Designing a nanobody against a Spirulina subsalsa response regulator

The target is a response regulator from Spirulina subsalsa, or possibly one domain of it: MSQVLIIDQSPSFRQKLASLLQSCNCSVVEAEDGLEAQVKFAEHLPDLVITDTIVPSLNGYQFCTWLRNHPHWNQVPVVFCSNRNTEFDRMWGLKKGANAYVVKSAMSQELPPILAILLRSGMQVKQVA

The starting nanobody, numbered sequentially rather than by an antibody scheme: QVQLVEYGGGSVQAGGYLRLSCVASGSIDEDTLMGWYRQAPGKERELVASIAIDGDAWYADSVKGRFTISRDNAKNTVYLQMNSLKPEDTAVYYCAAYNRLKDEKIYWGQGTQVTVSS

In silico complex, binder last:
Amino acid sequence: MSQVLIIDQSPSFRQKLASLLQSCNCSVVEAEDGLEAQVKFAEHLPDLVITDTIVPSLNGYQFCTWLRNHPHWNQVPVVFCSNRNTEFDRMWGLKKGANAYVVKSAMSQELPPILAILLRSGMQVKQVA
Amino acid sequence: QVQLVEYGGGSVQAGGYLRLSCVASGSIDEDTLMGWYRQAPGKERELVASIAIDGDAWYADSVKGRFTISRDNAKNTVYLQMNSLKPEDTAVYYCAAYNRLKDEKIYWGQGTQVTVSS
């Protein structure tokens, strides 16, 4: 069973995302900000991270950079899941090392196939959702 | 609030060069990306280059190696150096500003025409 860390400041959104992930046979670890996420990542060693771009303390871009600069965790898949949907958002998310960018309104359709790809082999697949 | 004014558009022959500039008025913070979009006739507006306040830059594959984006933070100005121009680069070029952590709105300039003749 794959373990996914989700990072989002909204409790209602975390509950919705956790339910979707559980239907995909994933266990979920939750964090509401980037600093909590760093602690929980080191404690649980999740197989994948899903993060909003804007979260308190350490934003999603900074969290992604932290993982990519880590000597042991630099290959862990990261998916941005955000309401922001400009080309600036998508291009900078991928430039900072994320494997996918998903808009929250489309997550129920787009996220399950992305998880299947990213969790199947640990492949690093960059794509624009 | 940000206002953007583009300069430097014009007509050139294929293989030529142009330099666009964009002067911003208003506050540009460390989380604001500046960039250039272009829109050719009958096509959607597309992002071709962007730059962060620290100079970190991104380029679309279609312009990589030919276009260079740069910024002068003291003058609140962003430049697009366009070398080895092709007829396919003919478009209206728009300066854009976007704060990736605050306002979801893209601020646009008025656009400047670039025409590349064969």

All structures and binding outcomes here are computed predictions, not measurements.

Claim: K105R, in the binder's CDR3, improves on the starting sequence, our initial working design. Agree or disagree?

Result: Disagree; predicted binding is about equal. Neither lysine nor arginine makes steady contact with the target, and the positive charge is conserved. K105 stays.

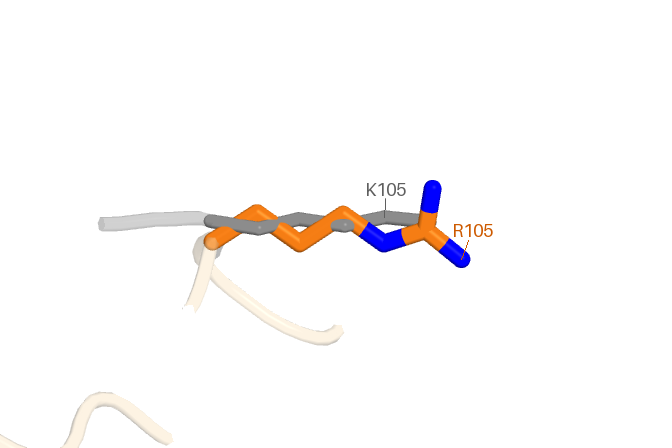
K105R, with no target residue near enough to draw; close-ups show old side chains in gray, new ones in orange and target residues in blue. Each close-up shows one of several predicted models, with close polar atoms joined by dashes; the discussion ignores those that don't recur across predictions.

How does M34L/E104G, in CDR1 and CDR3, alter the way the binder recognises the target?

Result: Predicted recognition improves. Binder M34 only grazes target F88, and leucine makes no steady contact. Position 104 brushes target R84 as either glutamate or glycine. These contacts do not explain the gain, and neither substitution can take sole credit. Both enter the working design.

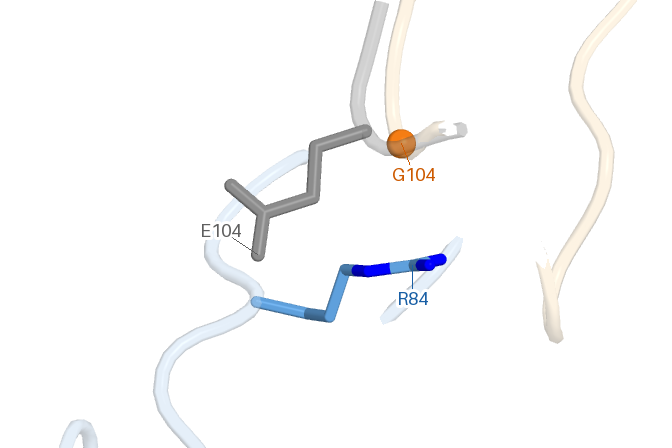
E104G with target R84.

Determine whether the CDR3 variant R100L retains, exceeds or falls short of the working design's binding.

Result: It is predicted to exceed it. Leucine keeps arginine's packing against target Y61 and the backbone hydrogen bond to target R84, and adds contact with target W92. A nonpolar side chain plausibly suits these aromatic neighbours better than a charged one. R100L is carried forward.

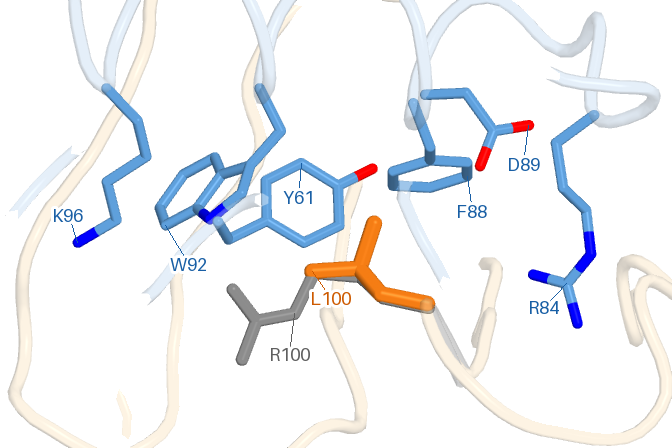
R100L with target Y61, R84, F88, D89, W92 and K96.

Were the binder to carry A96V/L101K in CDR3, how would it fare relative to the working design?

Result: Likely far worse, by prediction. Binder position 96 touches target F88 either way. Lysine at 101 keeps leucine's contact with target N59 but loses Y61, and binder L100 loses its backbone hydrogen bond to target R84. Added charge or crowding by valine could be responsible, and neither is adopted.

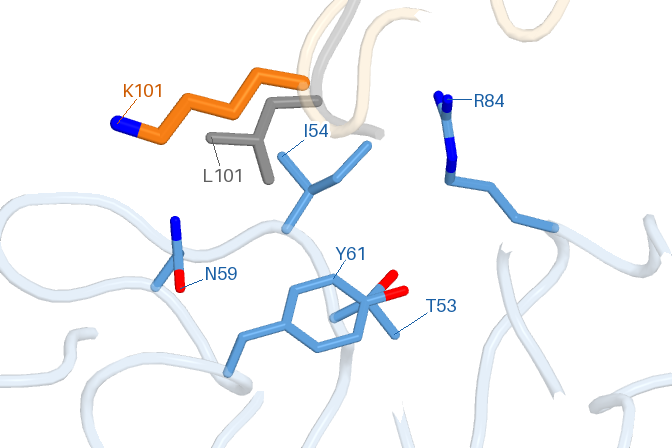
L101K with target T53, I54, N59, Y61 and R84.

Which better describes the CDR3 variant Y98K: a stronger binder than the working design, or a weaker one?

Result: A much weaker one, as modelled. The tyrosine hydrogen-bonds to target R84 and D89 and packs against both, as well as T86 and F88. Lysine keeps most of the packing and forms a salt bridge with D89, while binder L47 gains target M91. However, the tyrosine's hydrogen bonds vanish and a positive charge now sits near R84, which probably outweighs those gains. Y98 stays.

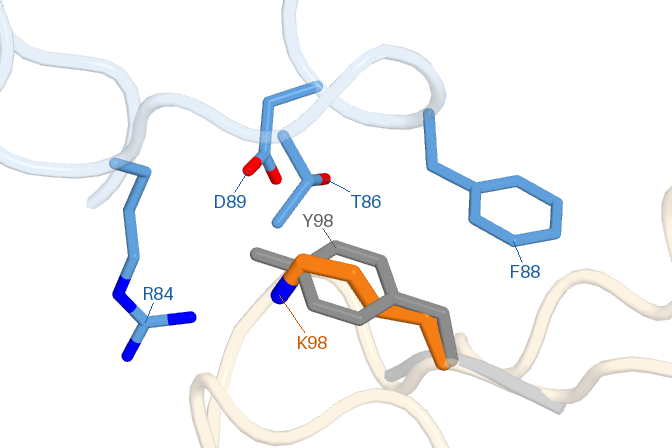
Y98K with target R84, T86, F88 and D89.

Claim: the CDR2 variant S50A is a better binder than the working design. Agree or disagree?

Result: Agree, it is predicted to bind better. Both residues rest against target F88, so no new contact accounts for the gain. Removing a polar hydroxyl beside that nonpolar ring may help. S50A joins the working design.

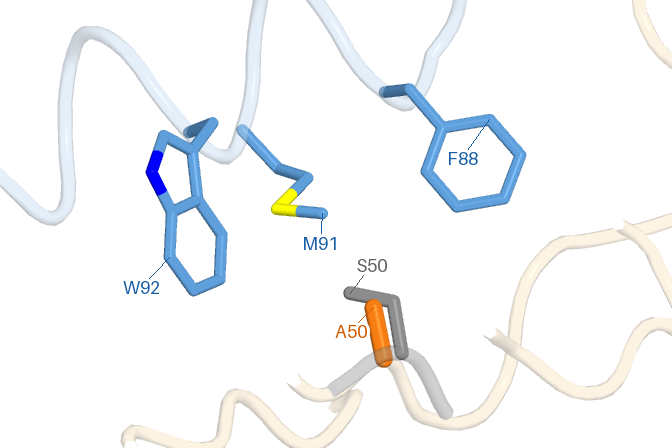
S50A with target F88, M91 and W92.

How does L33F, in CDR1, alter recognition of the target?

Result: Predicted recognition worsens sharply. Phenylalanine keeps leucine's contacts with target F88 and W92 and adds M91, but binder D56 loses its salt bridge to target K96. The larger ring may disturb the fit along this target helix. L33 stays.

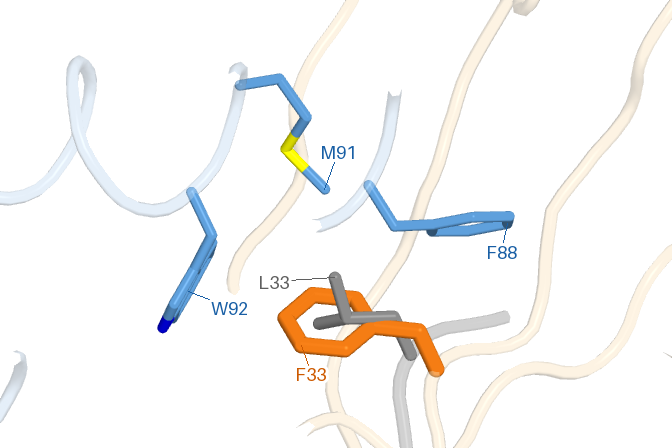
L33F with target F88, M91 and W92.

Determine whether Y98A retains, exceeds or falls short of the working design's binding.

Result: It falls short in the prediction. Alanine reaches only target F88, giving up both hydrogen bonds and the packing on T86 and D89. Binder Y37 gains packing against target E87, apparently too little to compensate. The tyrosine is kept.

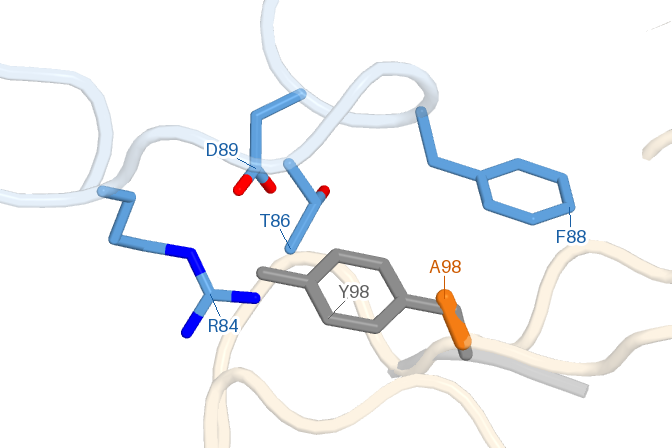
Y98A with target R84, T86, F88 and D89.

Were the binder to carry G104L, how would it fare against the target?

Result: It is expected to fare far worse than the working design. Glycine barely reaches target R84, whereas leucine packs against target I54. Meanwhile binder A57, over in CDR2, loses its backbone hydrogen bond to target K95. The leucine may change the loop's shape or the binder's seating. G104 stays.

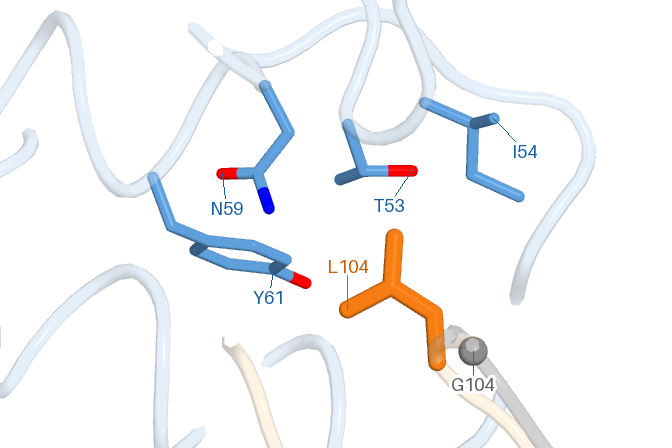
G104L, the old binder laid onto the new pose, with target T53, I54, N59 and Y61.

Is the CDR3 variant K102R a stronger binder than the working design, or a weaker one?

Result: Neither; its computed binding is about equivalent. Both residues hydrogen-bond to target R84 through the backbone, which probably explains why the side-chain swap matters little. K102 stays.

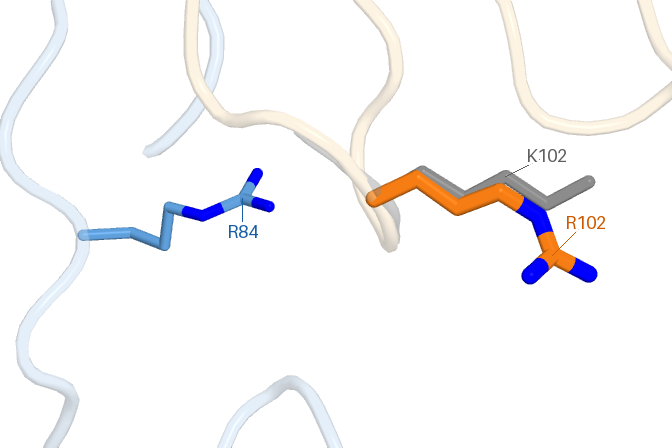
K102R with target R84.

Claim: the Y98V variant is a better binder than the working design. Agree or disagree?

Result: Disagree; it is predicted to bind worse. Like alanine, valine touches only target F88 and cannot replace tyrosine's hydrogen bonds. A backbone hydrogen bond to target R84 is also lost at binder L100 and gained at D103. Nonpolar packing on F88 alone seems insufficient, and Y98 remains.

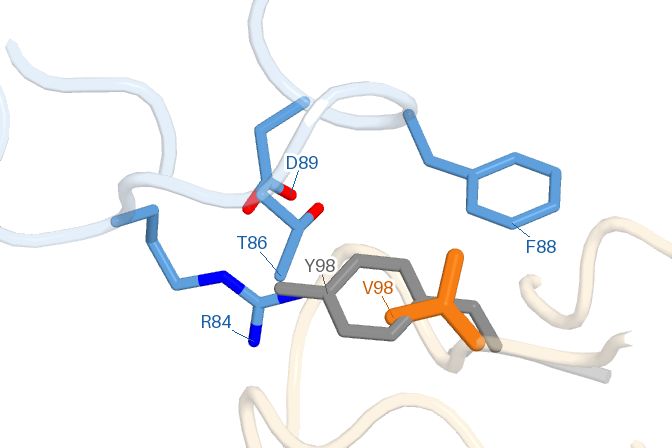
Y98V with target R84, T86, F88 and D89.

How does Y98R/I106G, both in CDR3, alter recognition of the target?

Result: Modelled recognition becomes much worse. Like lysine, arginine forms a salt bridge with target D89 but puts positive charge near R84. Glycine gives up isoleucine's packing on target T86 and F88, and binder Y37 loses a hydrogen bond to target E87. Either substitution could contribute, and neither is kept.

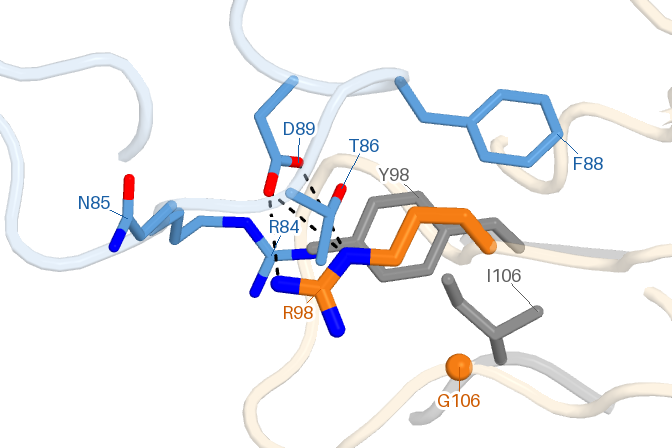
Y98R/I106G with target R84, N85, T86, F88 and D89.

Determine whether L33I retains, exceeds or falls short of the working design's binding.

Result: Its predicted binding falls short. Both isomers pack against target F88 and W92, so the contacts do not explain the drop. Together with L33F, this suggests that leucine's particular shape matters. L33 stays.

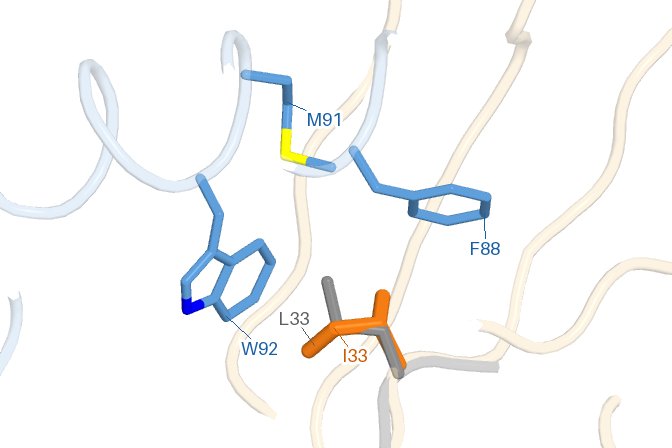
L33I with target F88, M91 and W92.

Were the binder to carry Y98T/L100W, how would it fare relative to the working design?

Result: Likely far worse, and the prediction finds no reliable binding arrangement. The pair replaces the tyrosine that bonds to target R84 and D89 and the leucine that touches Y61 and W92. New contacts cannot be assigned, nor the two effects separated. The working design is unchanged.

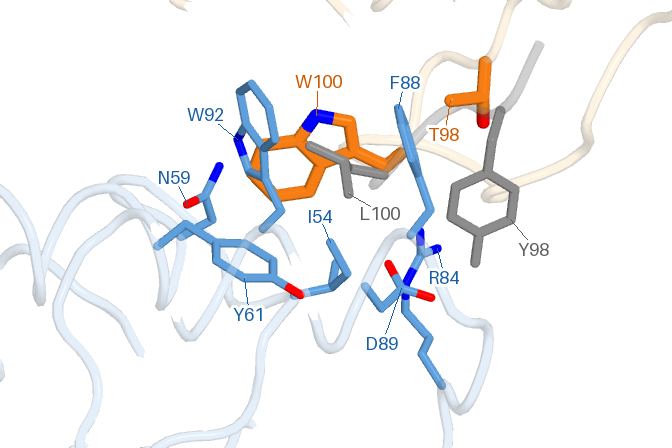
Y98T/L100W with target I54, N59, Y61, R84, F88, D89 and W92.

Which better describes A50M: a stronger binder than the working design, or a weaker one?

Result: Neither; it is predicted to bind about equally. Methionine keeps alanine's contact with target F88 and extends to M91 and W92. There appears to be room for a flexible nonpolar chain, but the extra contacts bring no clear benefit. A50 stays.

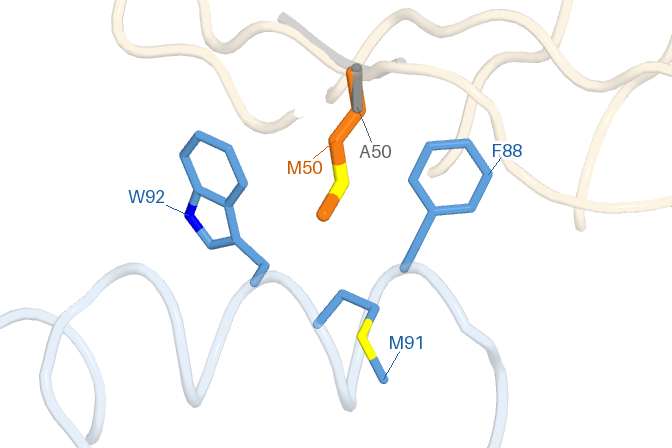
A50M with target F88, M91 and W92.

Claim: the CDR2 variant A52N is a better binder than the working design. Agree or disagree?

Result: Disagree; predicted binding is far worse, and the variant cannot be placed on the target with confidence. Alanine packs against target W92, where a larger, polar amide may fit poorly, though no dependable new contacts confirm this. A52 stays.

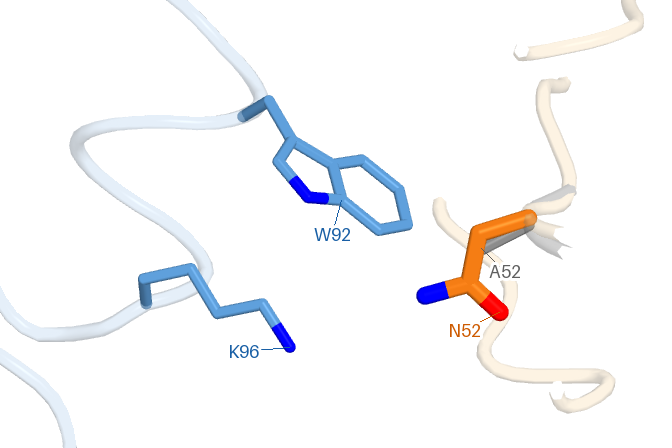
A52N, the variant laid onto the earlier design's pose, with target W92 and K96.

How does I106L alter recognition of the target?

Result: Predicted recognition worsens. Isoleucine touches target T86 and F88, whereas leucine reaches only F88, although binder W58 gains target W92. Isoleucine's branch near the backbone may fill this spot better. I106 stays.

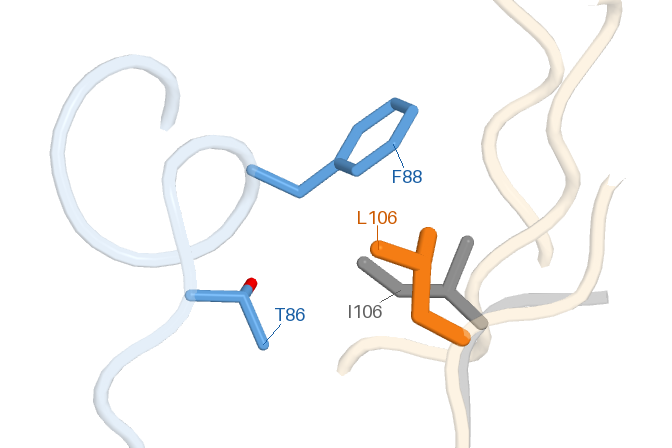
I106L with target T86 and F88.

Determine whether A50P/L101F retains, exceeds or falls short of the working design's binding.

Result: It is computed to fall short. Proline adds target W92 to alanine's F88 contact, and phenylalanine, like leucine, touches target N59 and Y61. Target E87 loses its hydrogen bond with binder Y37 and gains one with the backbone of binder L47. Proline's rigidity or phenylalanine's bulk could be the cause, and neither is adopted.

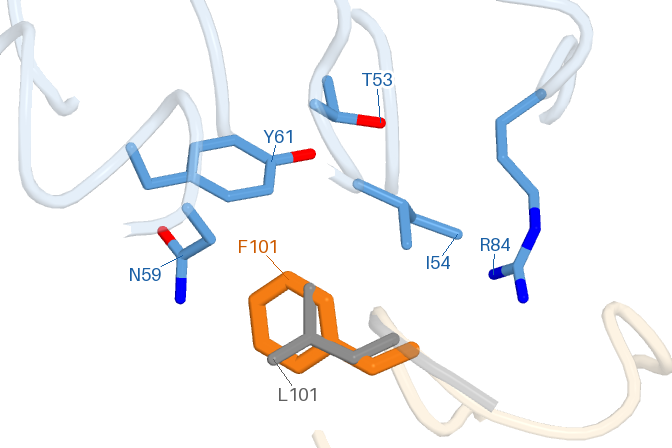
L101F with target T53, I54, N59, Y61 and R84.

The best design overall carries M34L/S50A/R100L/E104G, has a confidently modelled interface and is predicted to bind far better than the start: QVQLVEYGGGSVQAGGYLRLSCVASGSIDEDTLLGWYRQAPGKERELVAAIAIDGDAWYADSVKGRFTISRDNAKNTVYLQMNSLKPEDTAVYYCAAYNLLKDGKIYWGQGTQVTVSS

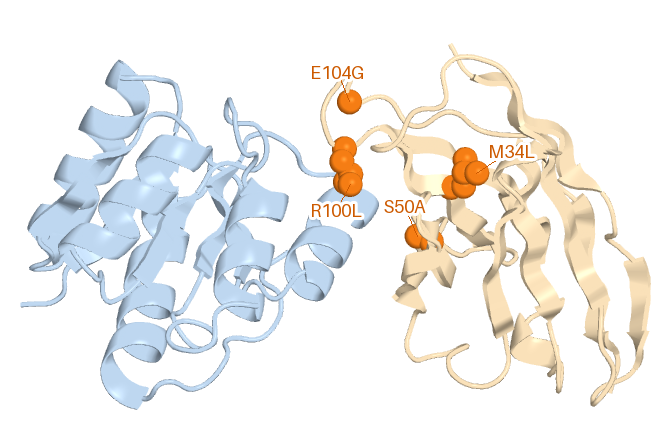
The final complex, with the target pale blue, the binder pale orange and side chains that differ from the start as orange spheres.

What does this target want? The predictions favor well-fitted nonpolar side chains around its helical F88 and W92: leucine at binder 33, alanine at 52, isoleucine at 106, and alanine at 50, where methionine is also tolerated. Binder Y37, L47, W58 and A96 complete the packing on target F88 and M91. They favor tyrosine at binder 98, whose ring packs while its hydroxyl can both donate and accept hydrogen bonds between target R84 and D89. Leucine is favored at binder 100, against target Y61 and W92, with binder L101 covering target N59 and Y61.

The favored design also keeps backbone hydrogen bonds from binder 99, 100 and 102 to target R84 and from binder A57 to target K95. Binder Y37 hydrogen-bonds to target E87, and the acidic binder D56 pairs with target K95 and K96.

The predictions argue against positive or small side chains at binder 98, asparagine at 52, leucine in place of glycine at 104, and even the similar replacements tried at 33 and 106. Extra contacts alone do not ensure better predicted binding.